# Binding AF_0022 with a helix, a strand edge and neighboring loops

The starting design is a 91-residue minibinder that lays a helix across a nonpolar patch of AF_0022, an uncharacterized protein from Archaeoglobus fulgidus.

Target: MKVKVTLSAVQFRSLVDYESRSFHLDLGEGSTLGDAVRAVEEMLSAEIEPLLERGNVRIMMNNSLVDYQKEKNRVLNDGDALIFITPISGG

Starting design: GVGYKFTLENIDGFNVKAEILELTKKILELLIDVEGIKFKATATREPDKPGNSDDKFDLKIVPLDKKAKVSKRTMDTVSDVLLMFLAALSN

Computed backbone of the complex, before any changes:
């Protein structure tokens, strides 16, 4: 199955250029949100899961904000879209 | 927080200014200025659906000057900024 990923979070700016920030993952059927995160970690040779657990990066899935700790075992569907986002800080 | 202004550096290669125009439980509305081109960006929380409690948003971005020629990269930048503010909301 294919899942679209967009790396909008600032933490990825040193790892990918703008033209490469959106891509599709090929995942086995029954793959979870956590599996998708680990696939991105492997692709980038970077640790992403700690950023999600600390809240430095958040995921929006199909225009829904995701609580990663609660949703990491959620099964993905073909055509799902994941956007990795840095929450604004500095109020 | 209405009227708060933010300067964001190097968002997809642009410097961006953002101002909160409206912030309630249901609506986040921003004025976003990407190097002189201004946009109204709105995230509206969708009502819960029976059997589905996802925290889903309707997103809308419109340039204030309807005659402005807006690149895909500029529009992506506006979208990224809207999502950064949205991702900072706790609900």
């Amino acid at each position: 199955m294919k899942v679209k990923v967009t790396l909008s979070a600032v933490q990825f700016r040193s790892l990918v250029d703008y033209e490469s920030r959106s891509f599709h993952l090929d995942l086995g059927e029954g793959s979870t949100l956590g599996d998708a995160v680990r696939a991105v970690e492997e692709m980038l040779s970077a640790e992403i899961e700690p950023l999600l657990e600390r809240g430095n990066v958040r995921i929006m899935m199909n225009n829904s904000l995701v609580d990663y700790q609660k949703e990491k075992n959620r099964v993905l569907n073909d055509g799902d879209a994941l956007i990795f986002i840095t929450p604004i800080s500095g109020g | 927080g209405v009227g708060y202004k933010f300067t964001l550096e190097n968002i997809d290669g642009f410097n961006v200014k953002a101002e909160i125009l409206e912030l309630t439980k249901k609506i986040l509305e921003l004025l976003i200025d990407v190097e002189g081109i201004k946009f109204k960006a709105t995230a509206t929380r969708e009502p819960d659906k029976p059997g589905n409690s996802d925290d889903k948003f309707d997103l809308k971005i419109v340039p204030l000057d309807k005659k402005a020629k807006v690149s895909k990269r500029t529009m992506d930048t506006v979208s990224d900024v809207l999502l950064m503010f949205l991702a900072a909301l706790s609900n």

On the binder's helix, Leu83, Met84 and Ala87 cover target Met60, Ile83, Ile85, Pro87 and Ile88, while Asp76 and Asp80 pair with target Arg21. Alongside, binder Asp55 and Phe57 make backbone hydrogen bonds to target Leu65 and Asn63, respectively. All structures and binding effects described here are predicted, and none is measured. Each variant is built on and compared with the best design so far, called the reference.

## The strand edge and the helix face

Problem: What does p.Lys56Thr/p.Ala88Val do to the binder's edge strand and helix?

Solution: Predicted binding is about unchanged, and the starting design remains the reference. Binder Thr56 keeps lysine's contact with target Asn63 and adds a hydrogen bond to Ser64. Binder Val88 reaches target Pro87 and Ser89 as well as Ile88. Losses elsewhere, including the bond from binder Asn10 to target Arg13, may offset these additions.

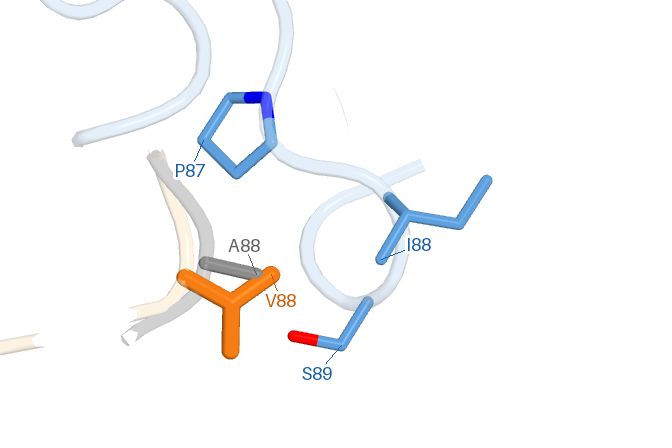
The p.Ala88Val site, with the old side chain gray, the new one orange, and target Pro87, Ile88 and Ser89 blue. Each close-up shows one of several predicted models, with close polar atoms joined by dashes; the text follows the consensus of the predictions, so the two can differ.

Problem: How does p.Phe57Val/p.Met84Trp/p.Phe85Trp fare, with a smaller strand residue and larger helix residues?

Solution: The modelled interaction gets weaker, so the variant is set aside. Binder Val57 keeps the backbone bond to target Asn63 but no longer reaches Leu65. The tryptophans extend beyond target Ile88 toward Val10, Arg13 and Gly90, yet binder Leu8, Asn10 and Asp54 lose contacts. The added bulk may displace its neighbors, though no single mutation can be blamed.

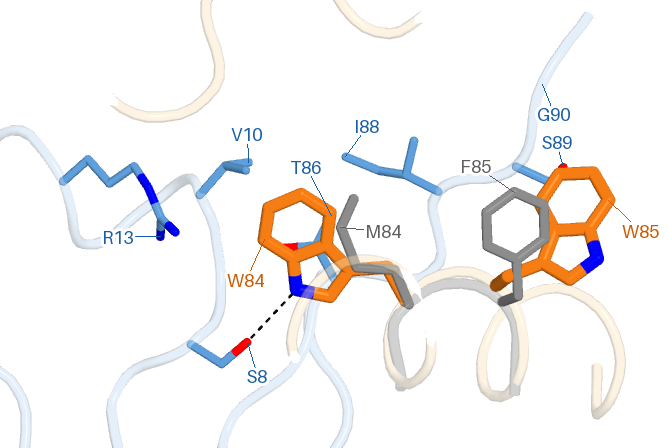
Mutations p.Met84Trp/p.Phe85Trp beside target Val10, Arg13, Ile88 and Gly90.

Problem: What follows from p.Asp55Phe/p.Phe57Ser, where a binder loop enters the edge strand?

Solution: The pair is predicted to impair binding and is dropped. Binder Phe55 only grazes the target, giving up aspartate's backbone bond to Leu65. Binder Ser57 still bonds to target Asn63 but lacks the ring that lay against Leu65. Together, the mutations probably loosen this edge.

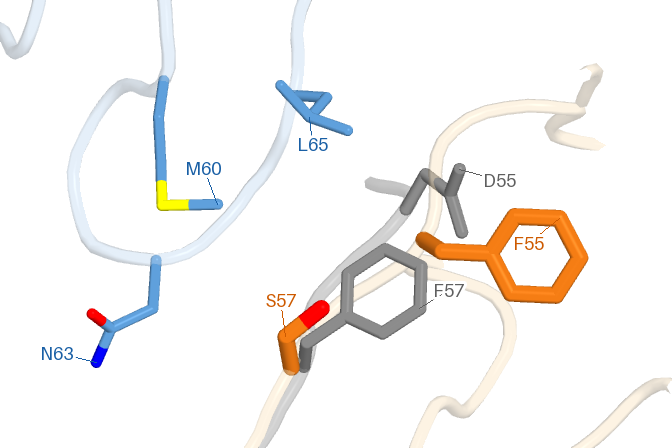
Mutations p.Asp55Phe/p.Phe57Ser with target Met60, Asn63 and Leu65.

Problem: What is the effect of p.Glu9Thr/p.Asp55Pro/p.Leu89Tyr, spanning the binder's first strand, the same loop and the helix?

Solution: This variant is favored by the calculation and becomes the reference. Binder Pro55 preserves the backbone bond to target Leu65, and its ring may steady the loop. Binder position 9 has no lasting target contact before or after. Binder Tyr89 loses leucine's backbone bond to target Arg58, but neighboring Ser90 takes it up. The three contributions cannot be separated.

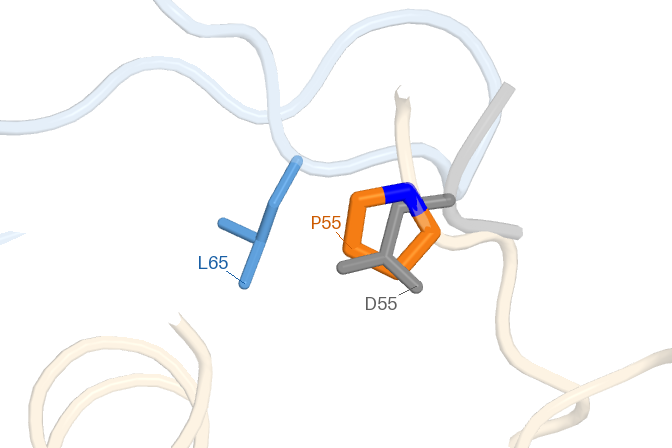
Mutation p.Asp55Pro next to target Leu65.

## The loop and the central patch

Problem: How does the binder respond to p.Asp54Tyr/p.Leu83Met, in the loop and helix?

Solution: The calculation shows little difference, and the reference stands. Binder Tyr54 trades aspartate's salt bridge with target Arg74 for hydrogen bonds to Glu71 and the Asp67 backbone. Binder Met83 retains target Ile83 and Ile85 but loses Met60, suggesting some latitude among nonpolar side chains here.

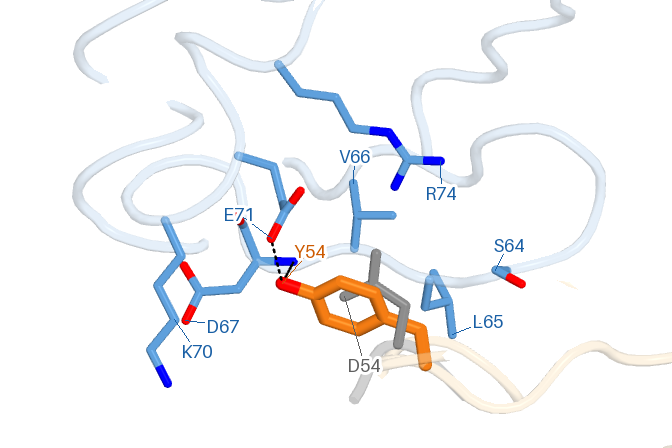
Mutation p.Asp54Tyr among target Val66, Asp67, Glu71 and Arg74.

Problem: What happens when p.Ala87Glu places an acid on the binder's helix?

Solution: The modelled interaction gets much weaker, so alanine stays. Binder Ala87 sits against target Ile85 and Pro87 and makes a backbone bond to Arg58. Glutamate gains a salt bridge with that arginine but loses the backbone bond and the Ile85 contact, while binder Leu83 leaves target Met60. Crowding and partly burying a charge probably cost more than the ion pair returns.

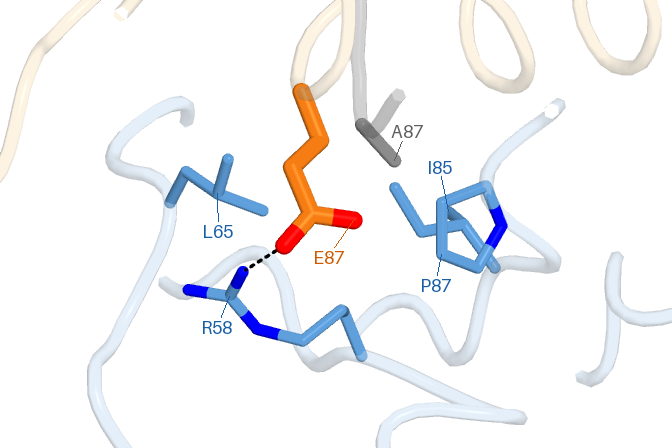
Mutation p.Ala87Glu with target Arg58, Leu65, Ile85 and Pro87.

Problem: Does p.Phe6Ser/p.Leu83Ile, in the first strand and helix, alter predicted binding?

Solution: It stays about level, and neither mutation is kept. Binder Phe6 only brushes target Gly91, so serine has little to lose. Isoleucine at binder position 83 holds target Met60 and Ile85 but misses target Ile83. A nonpolar residue of leucine's size again appears adequate.

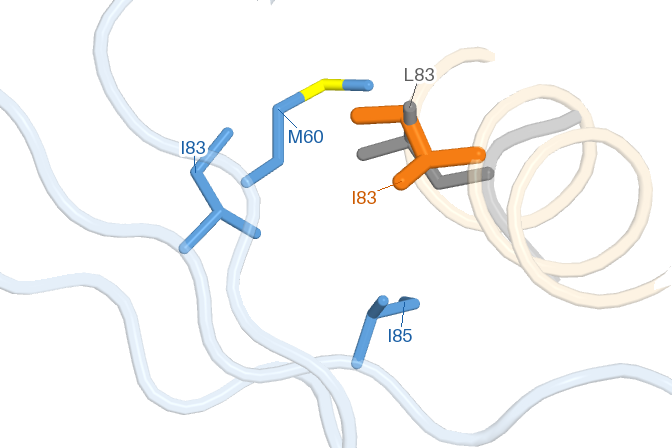
Mutation p.Leu83Ile facing target Met60, Ile83 and Ile85.

Problem: What comes of removing a helix charge with p.Asp80Val?

Solution: The modelled interaction is essentially unchanged, and the reference keeps aspartate. Binder Asp80 hydrogen-bonds to target Ser8 and pairs with Arg21, whereas valine makes only glancing contact. Those polar links appear dispensable, perhaps because a salt bridge forms between binder Arg73 and target Glu19.

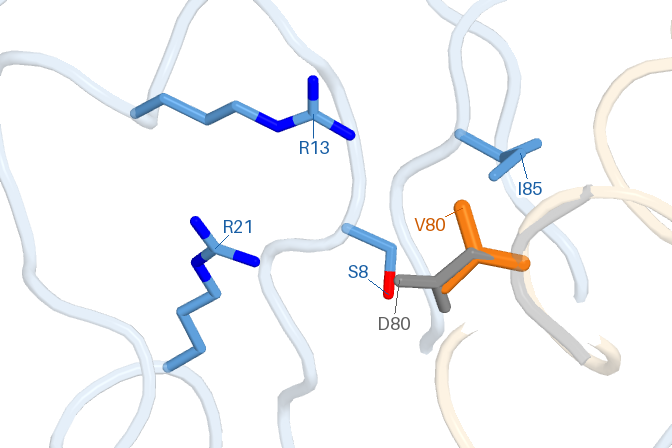
Mutation p.Asp80Val near target Ser8, Arg13, Arg21 and Ile85.

Problem: How does p.Phe57Trp/p.Leu83Val/p.Ala88Val, which resizes strand and helix side chains, compare?

Solution: It is strongly disfavored by the calculation and is discarded. Binder Val83 retains only target Ile85, losing Met60 and Ile83, while binder Trp57 lies against target Met60 instead of Leu65. Binder Val88 touches the same residues as alanine. Poorer filling of the central patch and a shifted strand edge are plausible causes, but neither is isolated.

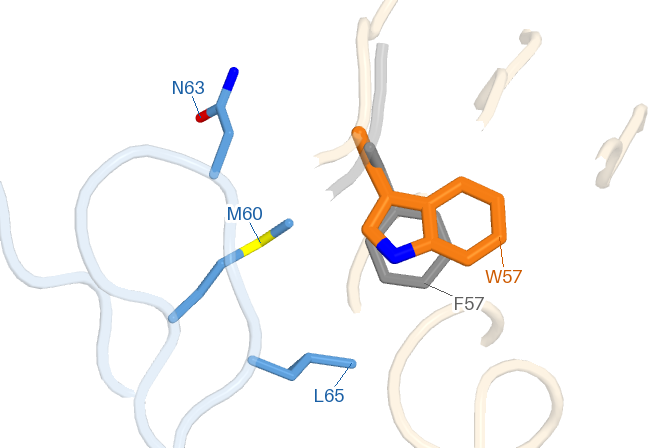
Mutation p.Phe57Trp beside target Met60, Asn63 and Leu65.

Problem: What does the loop mutation p.Asp54Tyr do alone?

Solution: Predicted binding hardly moves, so aspartate remains. Tyrosine again gives up the salt bridge to target Arg74 and bonds to Asp67 and Glu71. It also removes a negative charge close to that glutamate, and the gains and losses seem to balance.

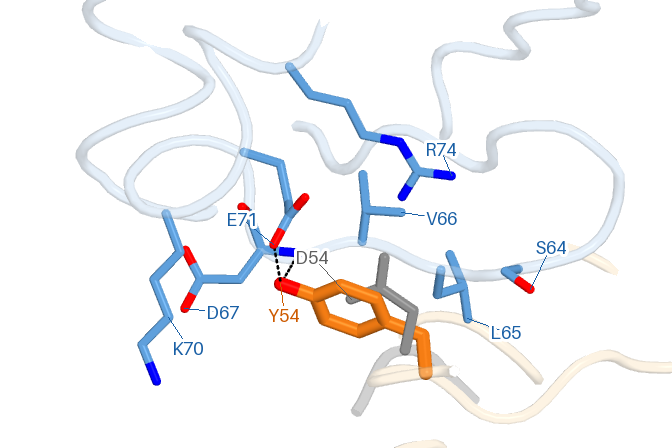
Mutation p.Asp54Tyr with target Leu65, Asp67, Glu71 and Arg74.

## The helix end and the interface rim

Problem: What results from p.Ala88Gly, near the end of the binder's helix?

Solution: It is predicted to strengthen binding slightly and is carried forward. Alanine rests on target Pro87 and Ile88, which glycine merely skims. Contacts appear elsewhere, from binder Phe6, Met84 and Tyr89 to target Gly90, Thr86 and Ser89, respectively. The target's tail may settle a little differently against the binder.

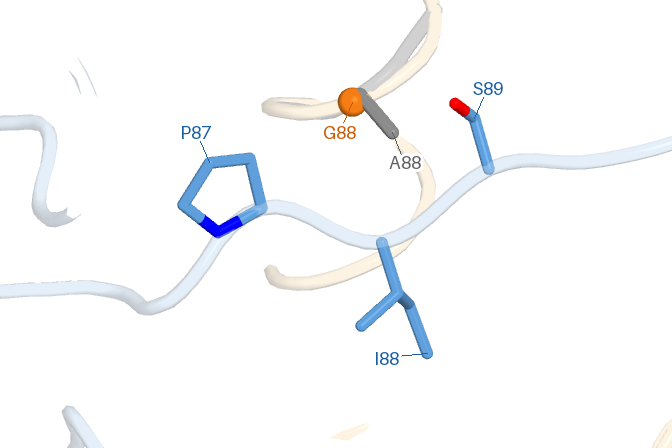
Mutation p.Ala88Gly opposite target Pro87, Ile88 and Ser89.

Problem: And what of p.Gly88Lys, a long, charged side chain at the same position?

Solution: The calculation rates it about equal, leaving glycine in the reference. Binder Lys88 leans on target Ile88, and binder Ile11 gains contacts while Phe6 and Met84 lose their new ones. Small size does not appear to be a requirement here.

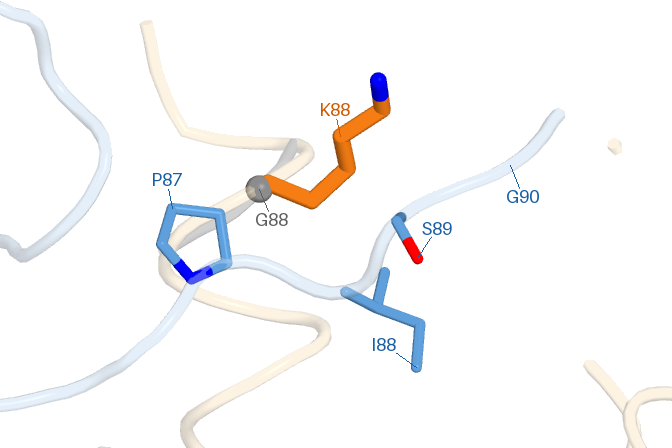
Mutation p.Gly88Lys alongside target Pro87, Ile88, Ser89 and Gly90.

Problem: Where does p.Tyr4Glu/p.Leu86Ile, in the first strand and helix, leave the design?

Solution: The modelled interaction gets slightly stronger, and both mutations join the reference. Binder Glu4 has less contact than tyrosine with target Gly90 and Gly91, while binder position 86 stays at the fringe of target Met60 and Leu65. Binder Phe6 gains contact with target Ile88, but binder Phe57 loses target Leu65. The contacts do not clearly explain the gain.

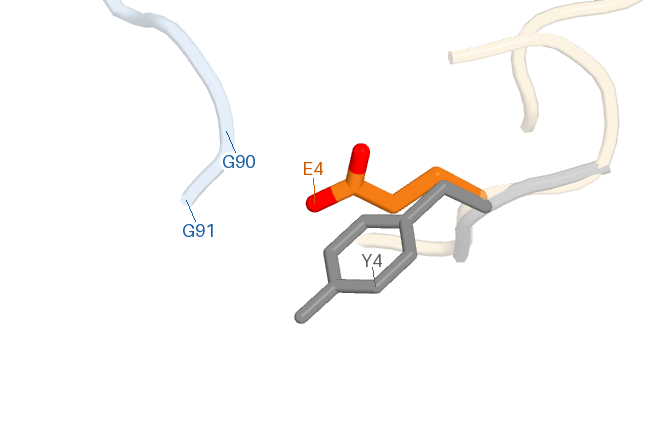
Mutation p.Tyr4Glu near target Gly90 and Gly91.

Problem: How does the helix pair p.Asp80Gln/p.Tyr89Ile perform?

Solution: It is predicted to weaken binding and is not retained. Binder Gln80 touches target Ser8 but loses the hydrogen bond there and the salt bridge to Arg21, which also parts from binder Asp76. Binder Ile89 loses tyrosine's contact with target Ser89 and its bond to the Gly90 backbone. Since valine is tolerated at binder position 80, losing the tyrosine may matter more, though this is untested alone.

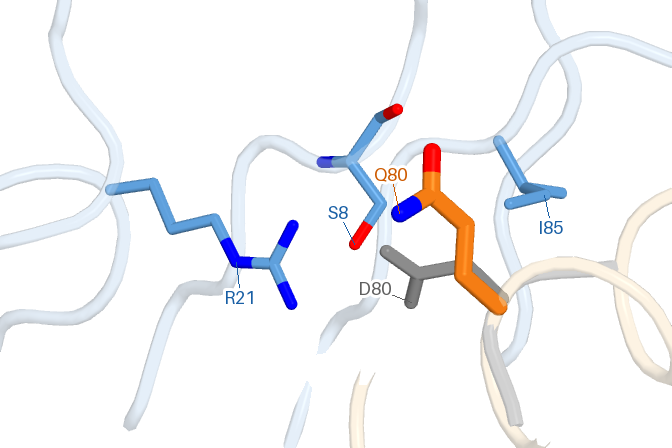
Mutation p.Asp80Gln with target Ser8, Arg21 and Ile85.

Problem: What does p.Asp12Asn, an acid-to-amide swap in a binder loop, change?

Solution: It is predicted to improve binding and becomes the reference. Binder Asp12 forms a salt bridge with target Arg21, whereas asparagine hydrogen-bonds to that arginine and also lies against target Tyr18. Binder Thr9 gains a backbone bond to target Arg13. A neutral amide may be easier to tuck beside an aromatic ring while keeping a polar partner.

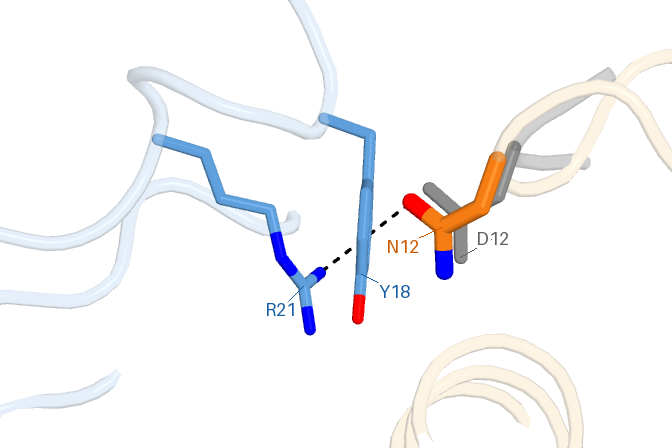
Mutation p.Asp12Asn beside target Tyr18 and Arg21.

## The whole interface

The best design of the series carries p.Tyr4Glu/p.Glu9Thr/p.Asp12Asn/p.Asp55Pro/p.Leu86Ile/p.Ala88Gly/p.Leu89Tyr. The calculation favors it over the start by a wide margin, and its interface is predicted with confidence.

Final design: GVGEKFTLTNINGFNVKAEILELTKKILELLIDVEGIKFKATATREPDKPGNSDPKFDLKIVPLDKKAKVSKRTMDTVSDVLLMFIAGYSN

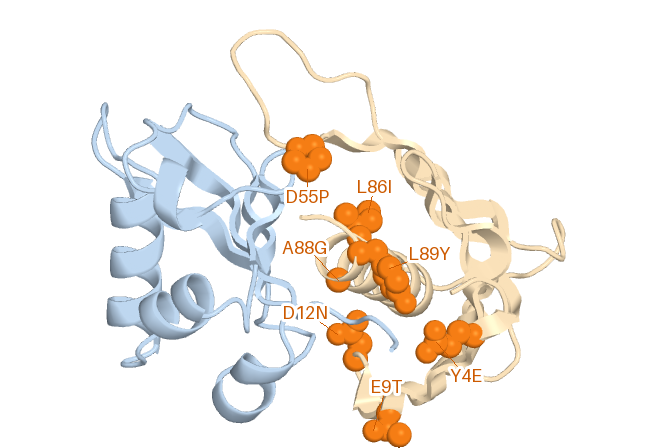
The final complex, with the target pale blue, the binder pale orange and side chains that differ from the start as orange spheres.

The predictions favor a nonpolar helix face over target Met60, Ile83, Ile85, Pro87 and Ile88. That means leucine or a similarly sized residue at binder position 83, small Ala87, and Met84 and Phe85 against target Ile88. Beside the helix, they favor backbone pairing through binder Pro55 and Phe57. At the rim, they prefer asparagine to aspartate at binder position 12, and the best design uses Tyr89 to hold the target's tail. Binder positions 54, 80 and 88 each tolerate quite different chemistry.

The clearest thing to avoid is glutamate at binder position 87, despite its salt bridge. Replacing binder Phe57 or Tyr89, shrinking Leu83 to valine, or installing Phe55 or tryptophans at 84 and 85 also calls for caution, although each is disfavored only as part of a combination.